# Editing a minibinder against an OmpR family response regulator

The starting design is a helical minibinder of 65 residues, set against an OmpR family two-component response regulator from Gemmatimonas.

Target sequence: MEALVVDDDPAVVAWIARLLREDGWHVHVAASVREALLMIHRTPIQVAIVDFELPDGLGTEAVQSLRKTVPDAAILMLSGYSDDDAVVNGLMAGADDFMHKPVSASVLRARIAAVLRRHTMPDRLTVGDLRLDRQSRKLAGTNGEVQLTAKEFQLLATLMGRPGEVVARATLLADVWGYDFDPGTSVLDVALSRIRQKVSSVSAQSTIVSVRNVGVQITSH

Starting design: REELEEEVYRFIKELGEKAGIPYEDVEAFLENIFKHGDEEDIEELKKLDPEELKRLVDEFVERRR

Here is the predicted structure of the unmutated complex.
């Protein structure tokens, strides 16, 4: 299980990392937004403790990137500043909790555990013979099961949450890639090709259909 | 990032030749993905087969007309 601590204060990093390692986490550290983004891209982080103010910008950028990459990550922000705007901005960026420094080890541990309990609860979507498990990101059907990447899971979960409905390309691009509008990119189409193959490998009933000039739907017979 | 793009470029160029796709169409498709995609999106291109690539490039070209 991979954890990330983002803070430019070495003393803060040391005690948070020690706390997380005692609980069995493999801890990565970053002292800046840039370092955090590199780590997020290399490793699927499941728990992150992110300082609001960093030398090269705001921690909300790392929070946004991590929430997008690992949608069910436990993300907690810390700040030495008690501005209500910082709290709002942190939660809107995707943090699960926002805490003010100083915080005791016992409080931090309890807050992490509470977020993890919410994120580890089973959540399943079903369409026909397909079963999608949020926690494991496995897609199962009559003919077996396969593992999904984070983007494949997000894309398929969006479609399975609206069975039989045609979902617009712009909606899928916004939900999975964060675009405000369709930039004319093929990243969605590549991902759809991948999930279509995975659905076909586990299901005889369900399929992903592109509706020309409208969007994409998942159907079951 | 640059090393991944070069690796993927060579792979997709070769795959496109096997699929009979016009070179300029493959180039435009790749430039679009490199412009808009992250490393995960680019890595996924290495999993394509010739038929998939042809369909994806044809759809890309059709959408831009």
């Amino acid at each position: 299980m991979e954890a990330l601590v983002v803070d430019d204060d070495p003393a803060v990093v040391a005690w948070i990392a020690r706390l997380l390692r005692e609980d069995g986490w493999h801890v990565h550290v970053a002292a800046s937004v840039r370092e955090a983004l590199l780590m997020i891209h290399r490793t699927p982080i499941q728990v992150a403790i992110v300082d609001f103010e960093l030398p090269d910008g705001l921690g909300t950028e790392a929070v946004q990137s991590l929430r997008k990459t690992v949608p069910d990550a436990a993300i907690l922000m810390l700040s030495g500043y008690s501005d209500d705007d910082a709290v709002v901005n942190g939660l809107m960026a995707g943090a699960d909790d926002f805490m003010h420094k100083p915080v005791s080890a016992s409080v931090l541990r309890a807050r992490i555990a509470a977020v993890l309990r919410r994120h580890t609860m089973p959540d399943r979507l079903t369409v026909g013979d397909l079963r999608l498990d949020r926690q494991s990101r496995k897609l199962a059907g009559t003919n077996g099961e396969v593992q999904l990447t984070a983007k494949e899971f997000q894309l398929l979960a969006t479609l399975m949450g609206r069975p039989g409905e045609v979902v617009a390309r712009a909606t899928l691009l916004a939900d999975v890639w964060g675009y405000d509008f369709d930039p004319g990119t093929s990243v969605l189409d590549v991902a759809l090709s991948r999930i279509r193959q995975k659905v076909s490998s586990v299901s005889a009933q369900s399929t992903i259909v592109s509706v020309r000039n409208v969007g994409v739907q998942i159907t079951s017979h | 990032r640059e090393e991944l793009e070069e690796e993927v470029y060579r792979f997709i160029k070769e795959l496109g030749e096997k699929a009979g796709i016009p070179y300029e169409d493959v180039e435009a498709f790749l430039e679009n993905i490199f412009k808009h995609g992250d490393e995960e999106d680019i890595e996924e291109l290495k999993k394509l087969d010739p038929e998939e690539l042809k369909r994806l490039v044809d759809e890309f070209v059709e959408r831009r007309r």

The binder's helix 2 lies along the target's loop around Thr185, helix 3 brings acidic side chains to the target's Lys151, and helix 4 runs past the target's Asp189, Val190 and Ser193. Throughout, residues numbered up to 65 are the binder's, and higher numbers are the target's.

All structures and effects come from comparing computed models of the complex, and none is measured. Each design is judged against its parent, the best design so far.

## Design 1

Problem: True or false: E3S+D41E would boost the binder's predicted affinity.

Solution: False; predicted affinity stays level, and the parent is kept. Asp41 in helix 3 forms a salt bridge with the target's Lys151, hydrogen-bonds to Trp177 and touches Val187. The longer Glu41 keeps the Trp177 bond but merely rests against Lys151. New contacts elsewhere, including a salt bridge from Glu40 to the target's Arg137, may compensate. Position 3 has no lasting contact either way.

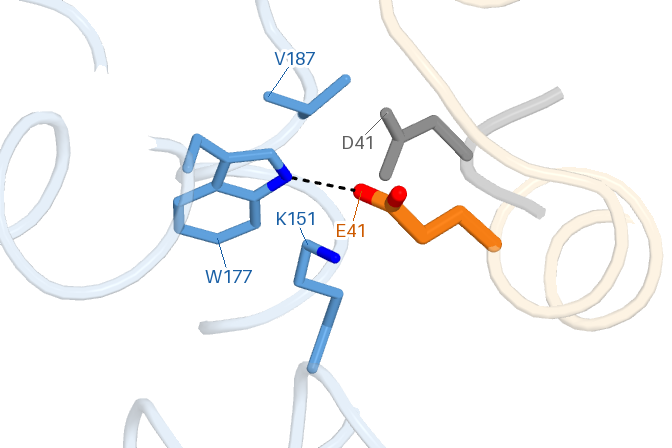
D41E beside Lys151, Trp177 and Val187, with the old side chain gray, the new one orange and target residues blue. Dashes in these pictures mark polar contacts in a single prediction; the description keeps to bonds found in a majority of the models.

## Design 2

Problem: Which direction does predicted binding move with E40P+E52I?

Solution: Sharply downward, so both edits are dropped. In the parent, Glu40 hydrogen-bonds to the target's Thr149, and Glu52 to Ser193 and Gln197. Neither new side chain can make such bonds, and proline may also disturb helix 3. The variant cannot be placed reliably on the target, so these explanations remain inferences.

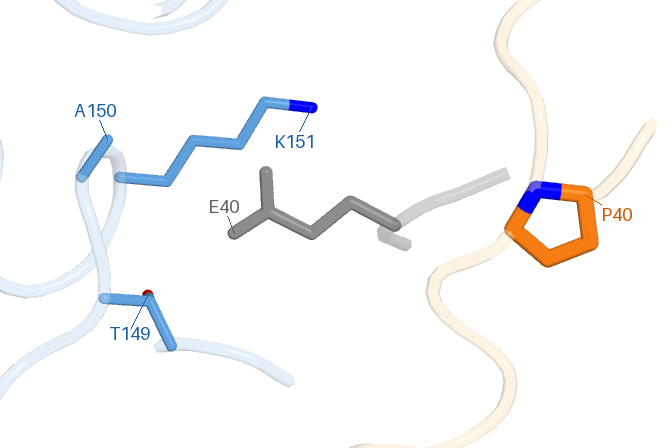
E40P near the target's Thr149, Ala150 and Lys151, with the variant laid onto the parent's pose.

## Design 3

Problem: True or false: compared with the parent, E52K changes predicted binding very little.

Solution: False; predicted binding deteriorates, and the parent stays. Glu52 in helix 4 accepts hydrogen bonds from the target's Ser193 and Gln197. Lysine cannot accept them and would bring positive charge near Arg194. That is a plausible cause, although the variant's placement is too uncertain to confirm it.

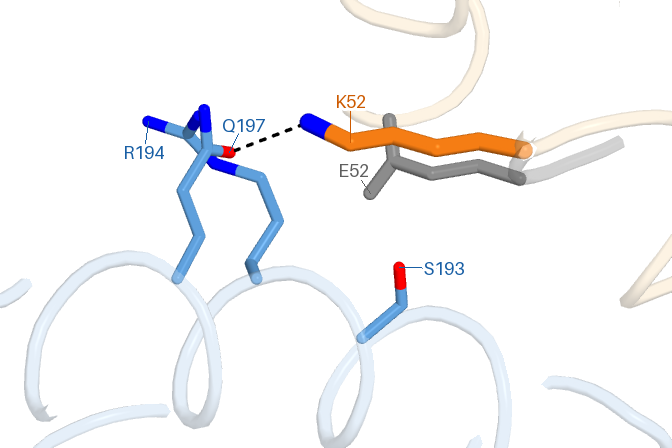
E52K with the target's Ser193, Arg194 and Gln197.

## Design 4

Problem: Does the E2R+H36Y variant show enhanced predicted affinity over the parent?

Solution: Yes, it is enhanced in the model, and this variant becomes the parent. His36 in helix 2 lies against the target's Pro183 and Thr185, while its backbone hydrogen-bonds to Tyr179. Tyr36 preserves all this and also packs against Tyr179. The larger ring probably covers the loop better. Position 2 has no stable contact before or after, but neither edit is tested alone.

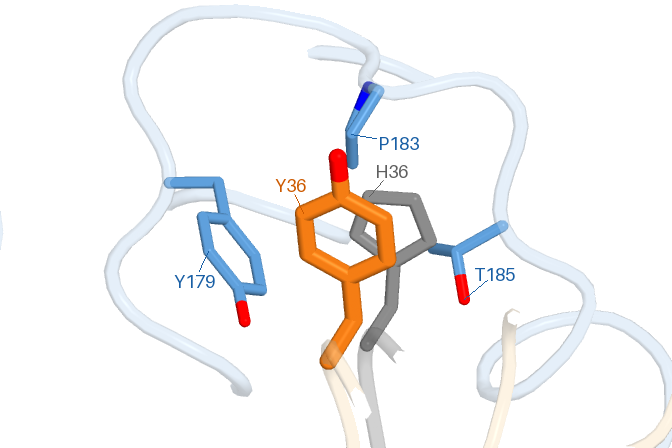
H36Y with the target's Tyr179, Pro183 and Thr185.

## Design 5

Problem: Should K47E+L56N be considered a predicted gain-of-binding variant?

Solution: No, it is predicted to lose binding heavily and is discarded. Leu56 in helix 4 sits against the target's Asp189 and Val190. Asn56 leaves Asp189, still touches Val190, and hydrogen-bonds to Ser193 and the Val190 backbone. Glu47 in helix 3 keeps lysine's contact with Arg194 and adds a bond from its own backbone. Burying a polar amide in place of leucine may cost more than these bonds repay, though either edit could contribute.

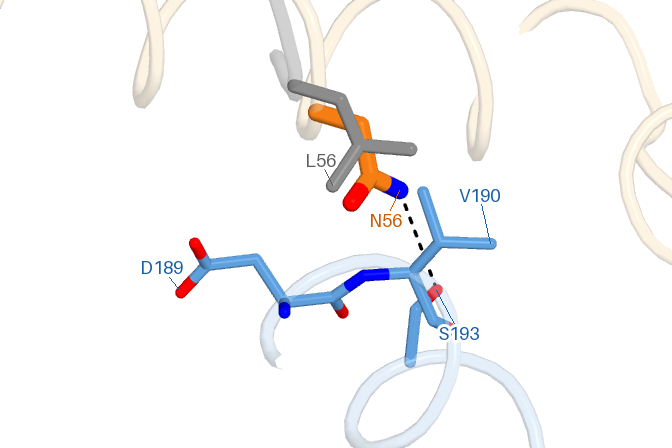
L56N with the target's Asp189, Val190 and Ser193.

## Design 6

Problem: True or false: Y36F would raise predicted affinity for the target.

Solution: False; computed affinity holds level, and Tyr36 stays. Phe36 makes the same backbone bond to the target's Tyr179 and the same packing against Tyr179, Pro183 and Thr185. The hydroxyl therefore seems dispensable, which suggests that the ring does the work.

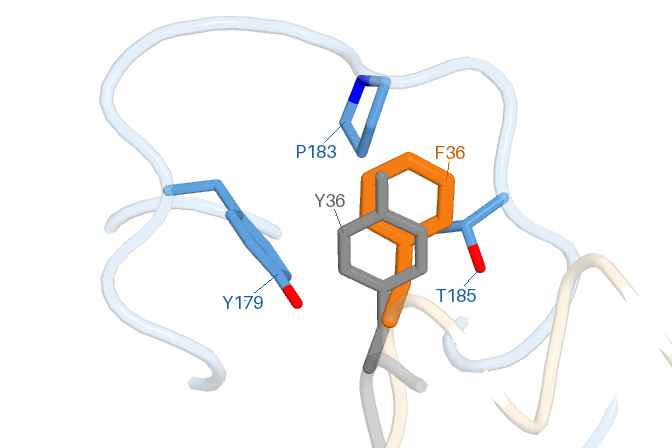
Y36F with the target's Tyr179, Pro183 and Thr185.

## Design 7

Problem: Which way does modelled binding move with Y36M+E52F?

Solution: Far downward, and neither edit is kept. Methionine removes the ring that covers the target's loop. Phenylalanine removes the Glu52 carboxylate, which in this parent pairs with Arg194 as well as bonding to Ser193 and Gln197. No dependable pose emerges to separate these effects, but Design 3 already marks position 52 as sensitive.

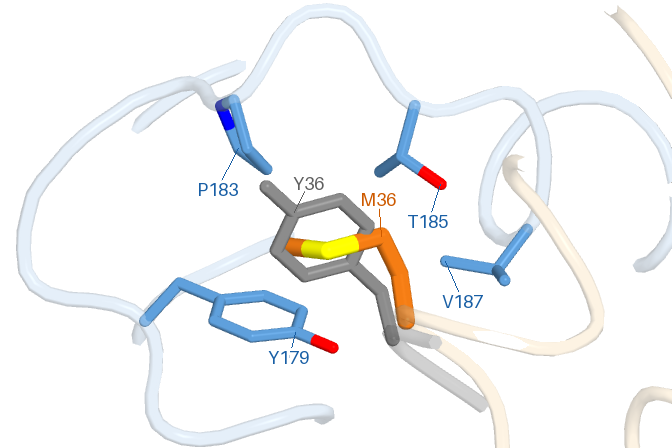
Y36M with the target's Tyr179, Pro183, Thr185 and Val187.

## Design 8

Problem: True or false: K35H makes very little difference to predicted binding.

Solution: True, and the parent is retained. Lys35 in helix 2 only grazes the target's Tyr179, and His35 has no persistent contact. Although it neighbors Tyr36, this position appears to have little to lose.

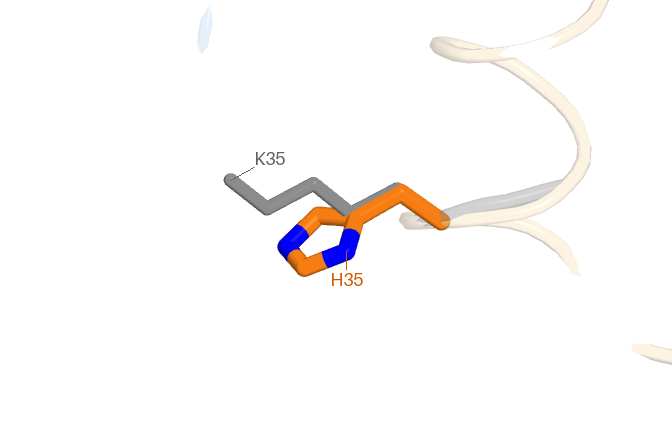
K35H with the old binder laid onto the new pose and no target residue close enough to draw.

## Design 9

Problem: Is E14R+L56N expected to show enhanced affinity over the parent?

Solution: No, expected affinity is diminished, so the edits are dropped. Position 14 in helix 1 has no regular target partner in either form. Asn56 touches the target's Val190 but loses leucine's contact with Asp189, and the binder's Glu52 loses its bond to Ser193. L56N now accompanies a decline with different partner edits, suggesting that this site prefers a hydrophobic side chain.

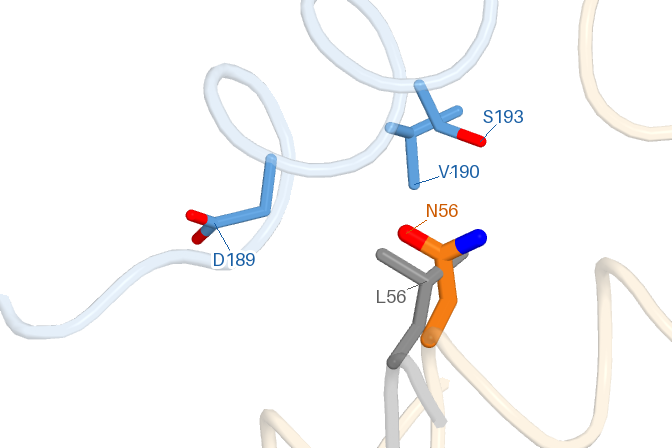
L56N beside the target's Asp189, Val190 and Ser193.

## Design 10

Problem: Should I33W+E59R count as a gain-of-binding variant in the model?

Solution: No, modelled binding falls steeply, and the parent stands. Ile33 in helix 2 fits against the target's Ser186 and Val187, where tryptophan may be too bulky. Glu59 in helix 4 lies near the similarly charged Asp189, so arginine looks attractive on paper. Without a trustworthy pose or separate variants, neither edit can be judged alone.

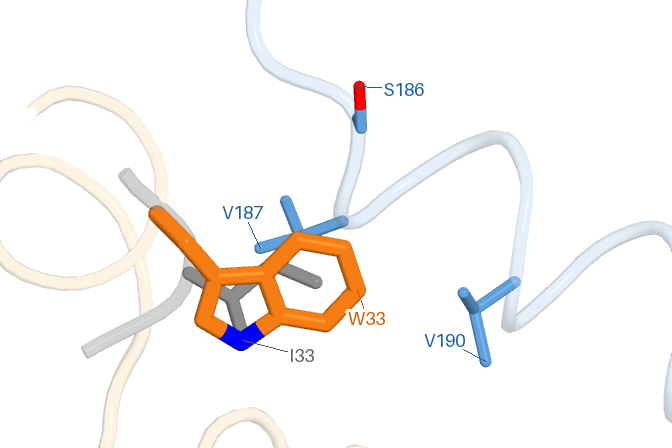
I33W with the target's Ser186, Val187 and Val190.

## Design 11

Problem: True or false: N32D would boost the binder's computed affinity.

Solution: True, computed affinity goes up, and this design becomes the parent. Like asparagine, Asp32 in helix 2 touches the target's Thr185 and hydrogen-bonds to it and to the Ser186 backbone. A charged carboxylate may accept those bonds more strongly than an amide does. The binder's Arg63 also settles against Gly184 and bonds to its backbone, which may help.

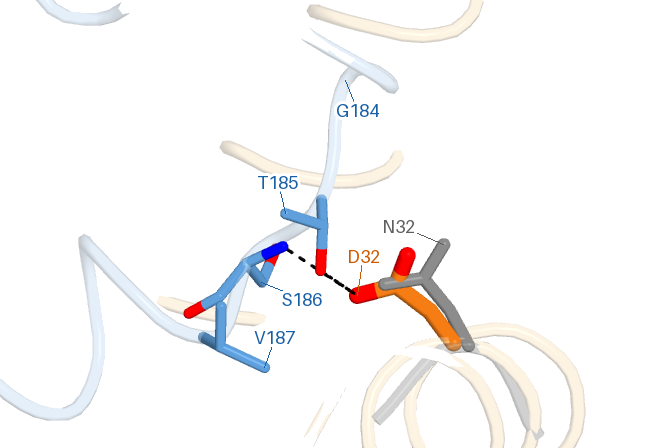
N32D with the target's Gly184, Thr185, Ser186 and Val187, the old binder laid onto the new pose.

## Design 12

Problem: Which direction does predicted binding take with Y36Q+R63S?

Solution: Steeply downward, so the parent remains. Arg63 in helix 4 forms a salt bridge with the target's Asp189 and hydrogen-bonds to Ser186 and the Gly184 backbone. The short Ser63 holds none of these, although the binder's Arg64 takes over the Gly184 bond. Gln36 trades ring packing against Tyr179 for a hydrogen bond. Both changes plausibly contribute.

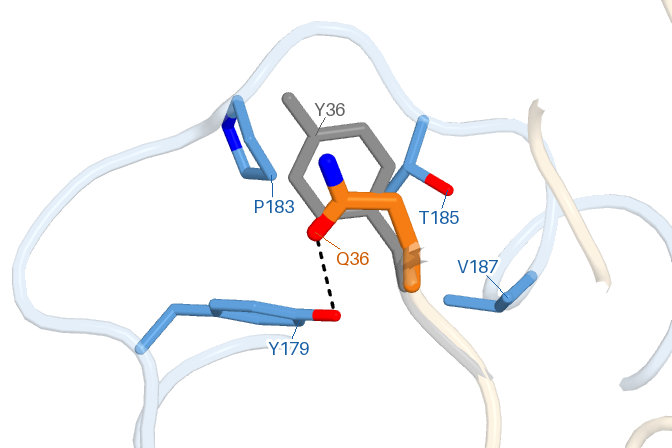
Y36Q with the target's Tyr179, Pro183, Thr185 and Val187, the old binder laid onto the new pose.

## Design 13

Problem: True or false: compared with the parent, E3I changes modelled binding very little.

Solution: True, and the edit is not carried forward. Neither Glu3 nor Ile3 in helix 1 engages the target consistently, which probably explains why swapping a charge for a hydrophobic group matters so little.

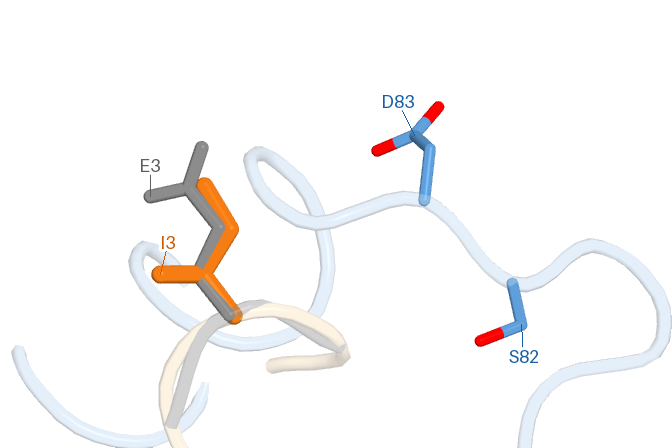
E3I with the target's Ser82 and Asp83.

## Design 14

Problem: Does E40Q show enhanced predicted affinity over the parent?

Solution: No, the prediction is comparable, and Glu40 stays. This helix 3 glutamate lies against the target's Thr149 and Lys151, bonding to the former and to the latter's backbone. Gln40 keeps only the Thr149 hydrogen bond, and the binder's Asp41 loses touch with Val187. A neutral polar group seems sufficient here.

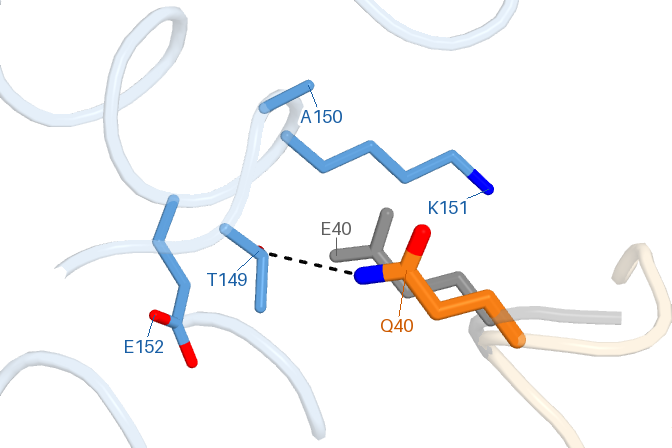
E40Q with the target's Thr149, Ala150, Lys151 and Glu152.

## Design 15

Problem: Should E3Q+L45M be considered a predicted gain of binding?

Solution: No, the predicted effect is neutral, and the parent is kept. Met45 in helix 3 rests on the target's Val190 as Leu45 does, so either hydrophobic side chain appears to serve. Position 3 again has no lasting contact, and Asp41 again parts from the target's Val187.

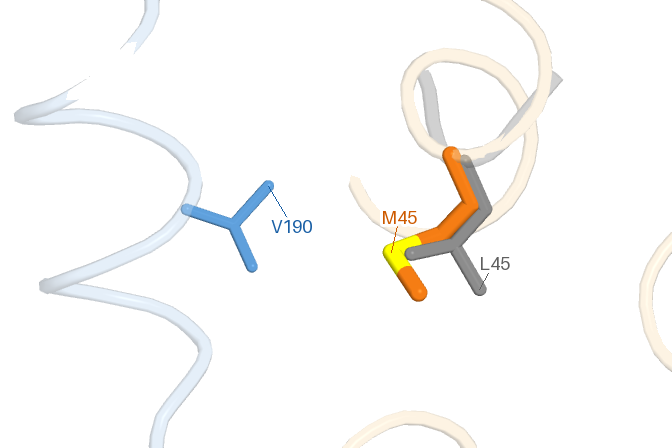
L45M with the target's Val190.

## Design 16

Problem: True or false: G37A+R63E would increase predicted affinity.

Solution: False; predicted affinity drops greatly, and both edits are discarded. Glu63 loses arginine's contacts and carries the same charge as its former partner, the target's Asp189. The binder's Arg64 again picks up the Gly184 backbone. In the binder's loop, Gly37 only brushes Val187, while Ala37 brushes Tyr179 too. The echo of Design 12 points toward Arg63, though alanine could also strain the loop.

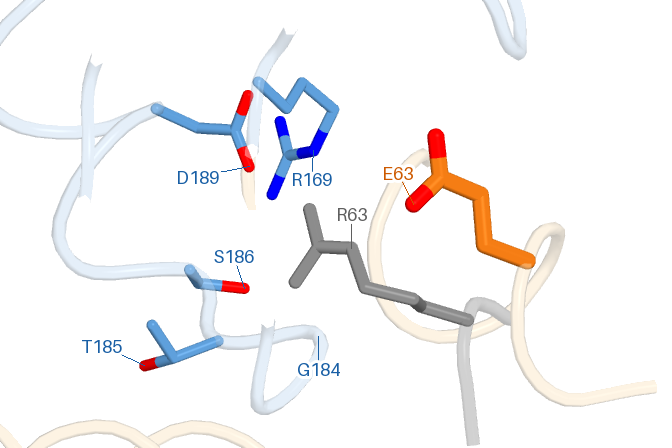
R63E with the target's Arg169, Gly184, Thr185, Ser186 and Asp189.

## Design 17

Problem: Which direction does computed binding move with E40L+K46F?

Solution: Downward, so the parent stays. Leu40 gives up glutamate's contacts with the target's Thr149 and Lys151, while position 46, also in helix 3, has no stable contact before or after. Asp41 leaves Val187, but that also happens in neutral designs. Since Gln40 is tolerated, losing the Thr149 bond is a likelier cause, though K46F cannot be excluded.

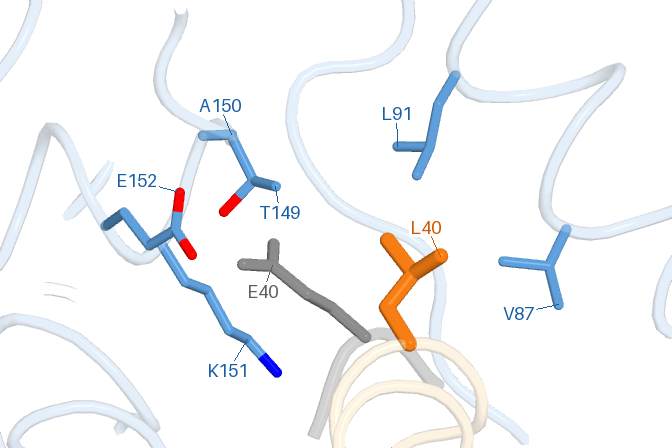
E40L with the target's Val87, Leu91 and Thr149 through Glu152.

## What this target wants from a binder

The best design overall is Design 11, which carries E2R+N32D+H36Y and is predicted to bind far better than the start, with a confidently modelled interface.

Final sequence: RRELEEEVYRFIKELGEKAGIPYEDVEAFLEDIFKYGDEEDIEELKKLDPEELKRLVDEFVERRR

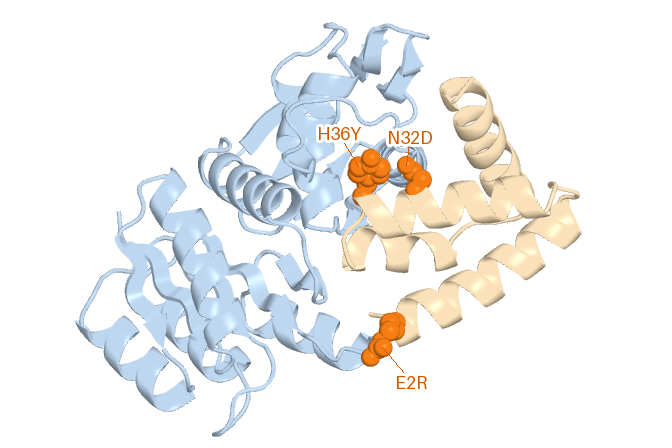
The final complex, with the target pale blue, the binder pale orange and side chains that differ from the start as orange spheres.

On the binder's helix 2, the predictions favor aspartate at 32, bonding to the target's Thr185 and Ser186, and an aromatic ring at 36, either tyrosine or phenylalanine, against Tyr179 and Pro183. On helix 3, they favor a polar side chain at 40 that reaches Thr149. They accept either acidic residue at 41 beside Lys151 and Trp177, and leucine or methionine at 45 on Val190. On helix 4, they favor glutamate at 52 facing Ser193, Arg194 and Gln197, leucine at 56 on Val190, and arginine at 63 paired with Asp189.

The clearest thing to avoid is lysine at 52, which lowers predicted binding on its own. Paired edits also caution against hydrophobic residues at 40 or 52, proline at 40, great bulk at 33, losing the ring at 36, asparagine at 56 and replacing Arg63. Overall, the predictions favor hydrophobic packing over the target's Val187 and Val190, bordered by polar and charged groups matched to their partners.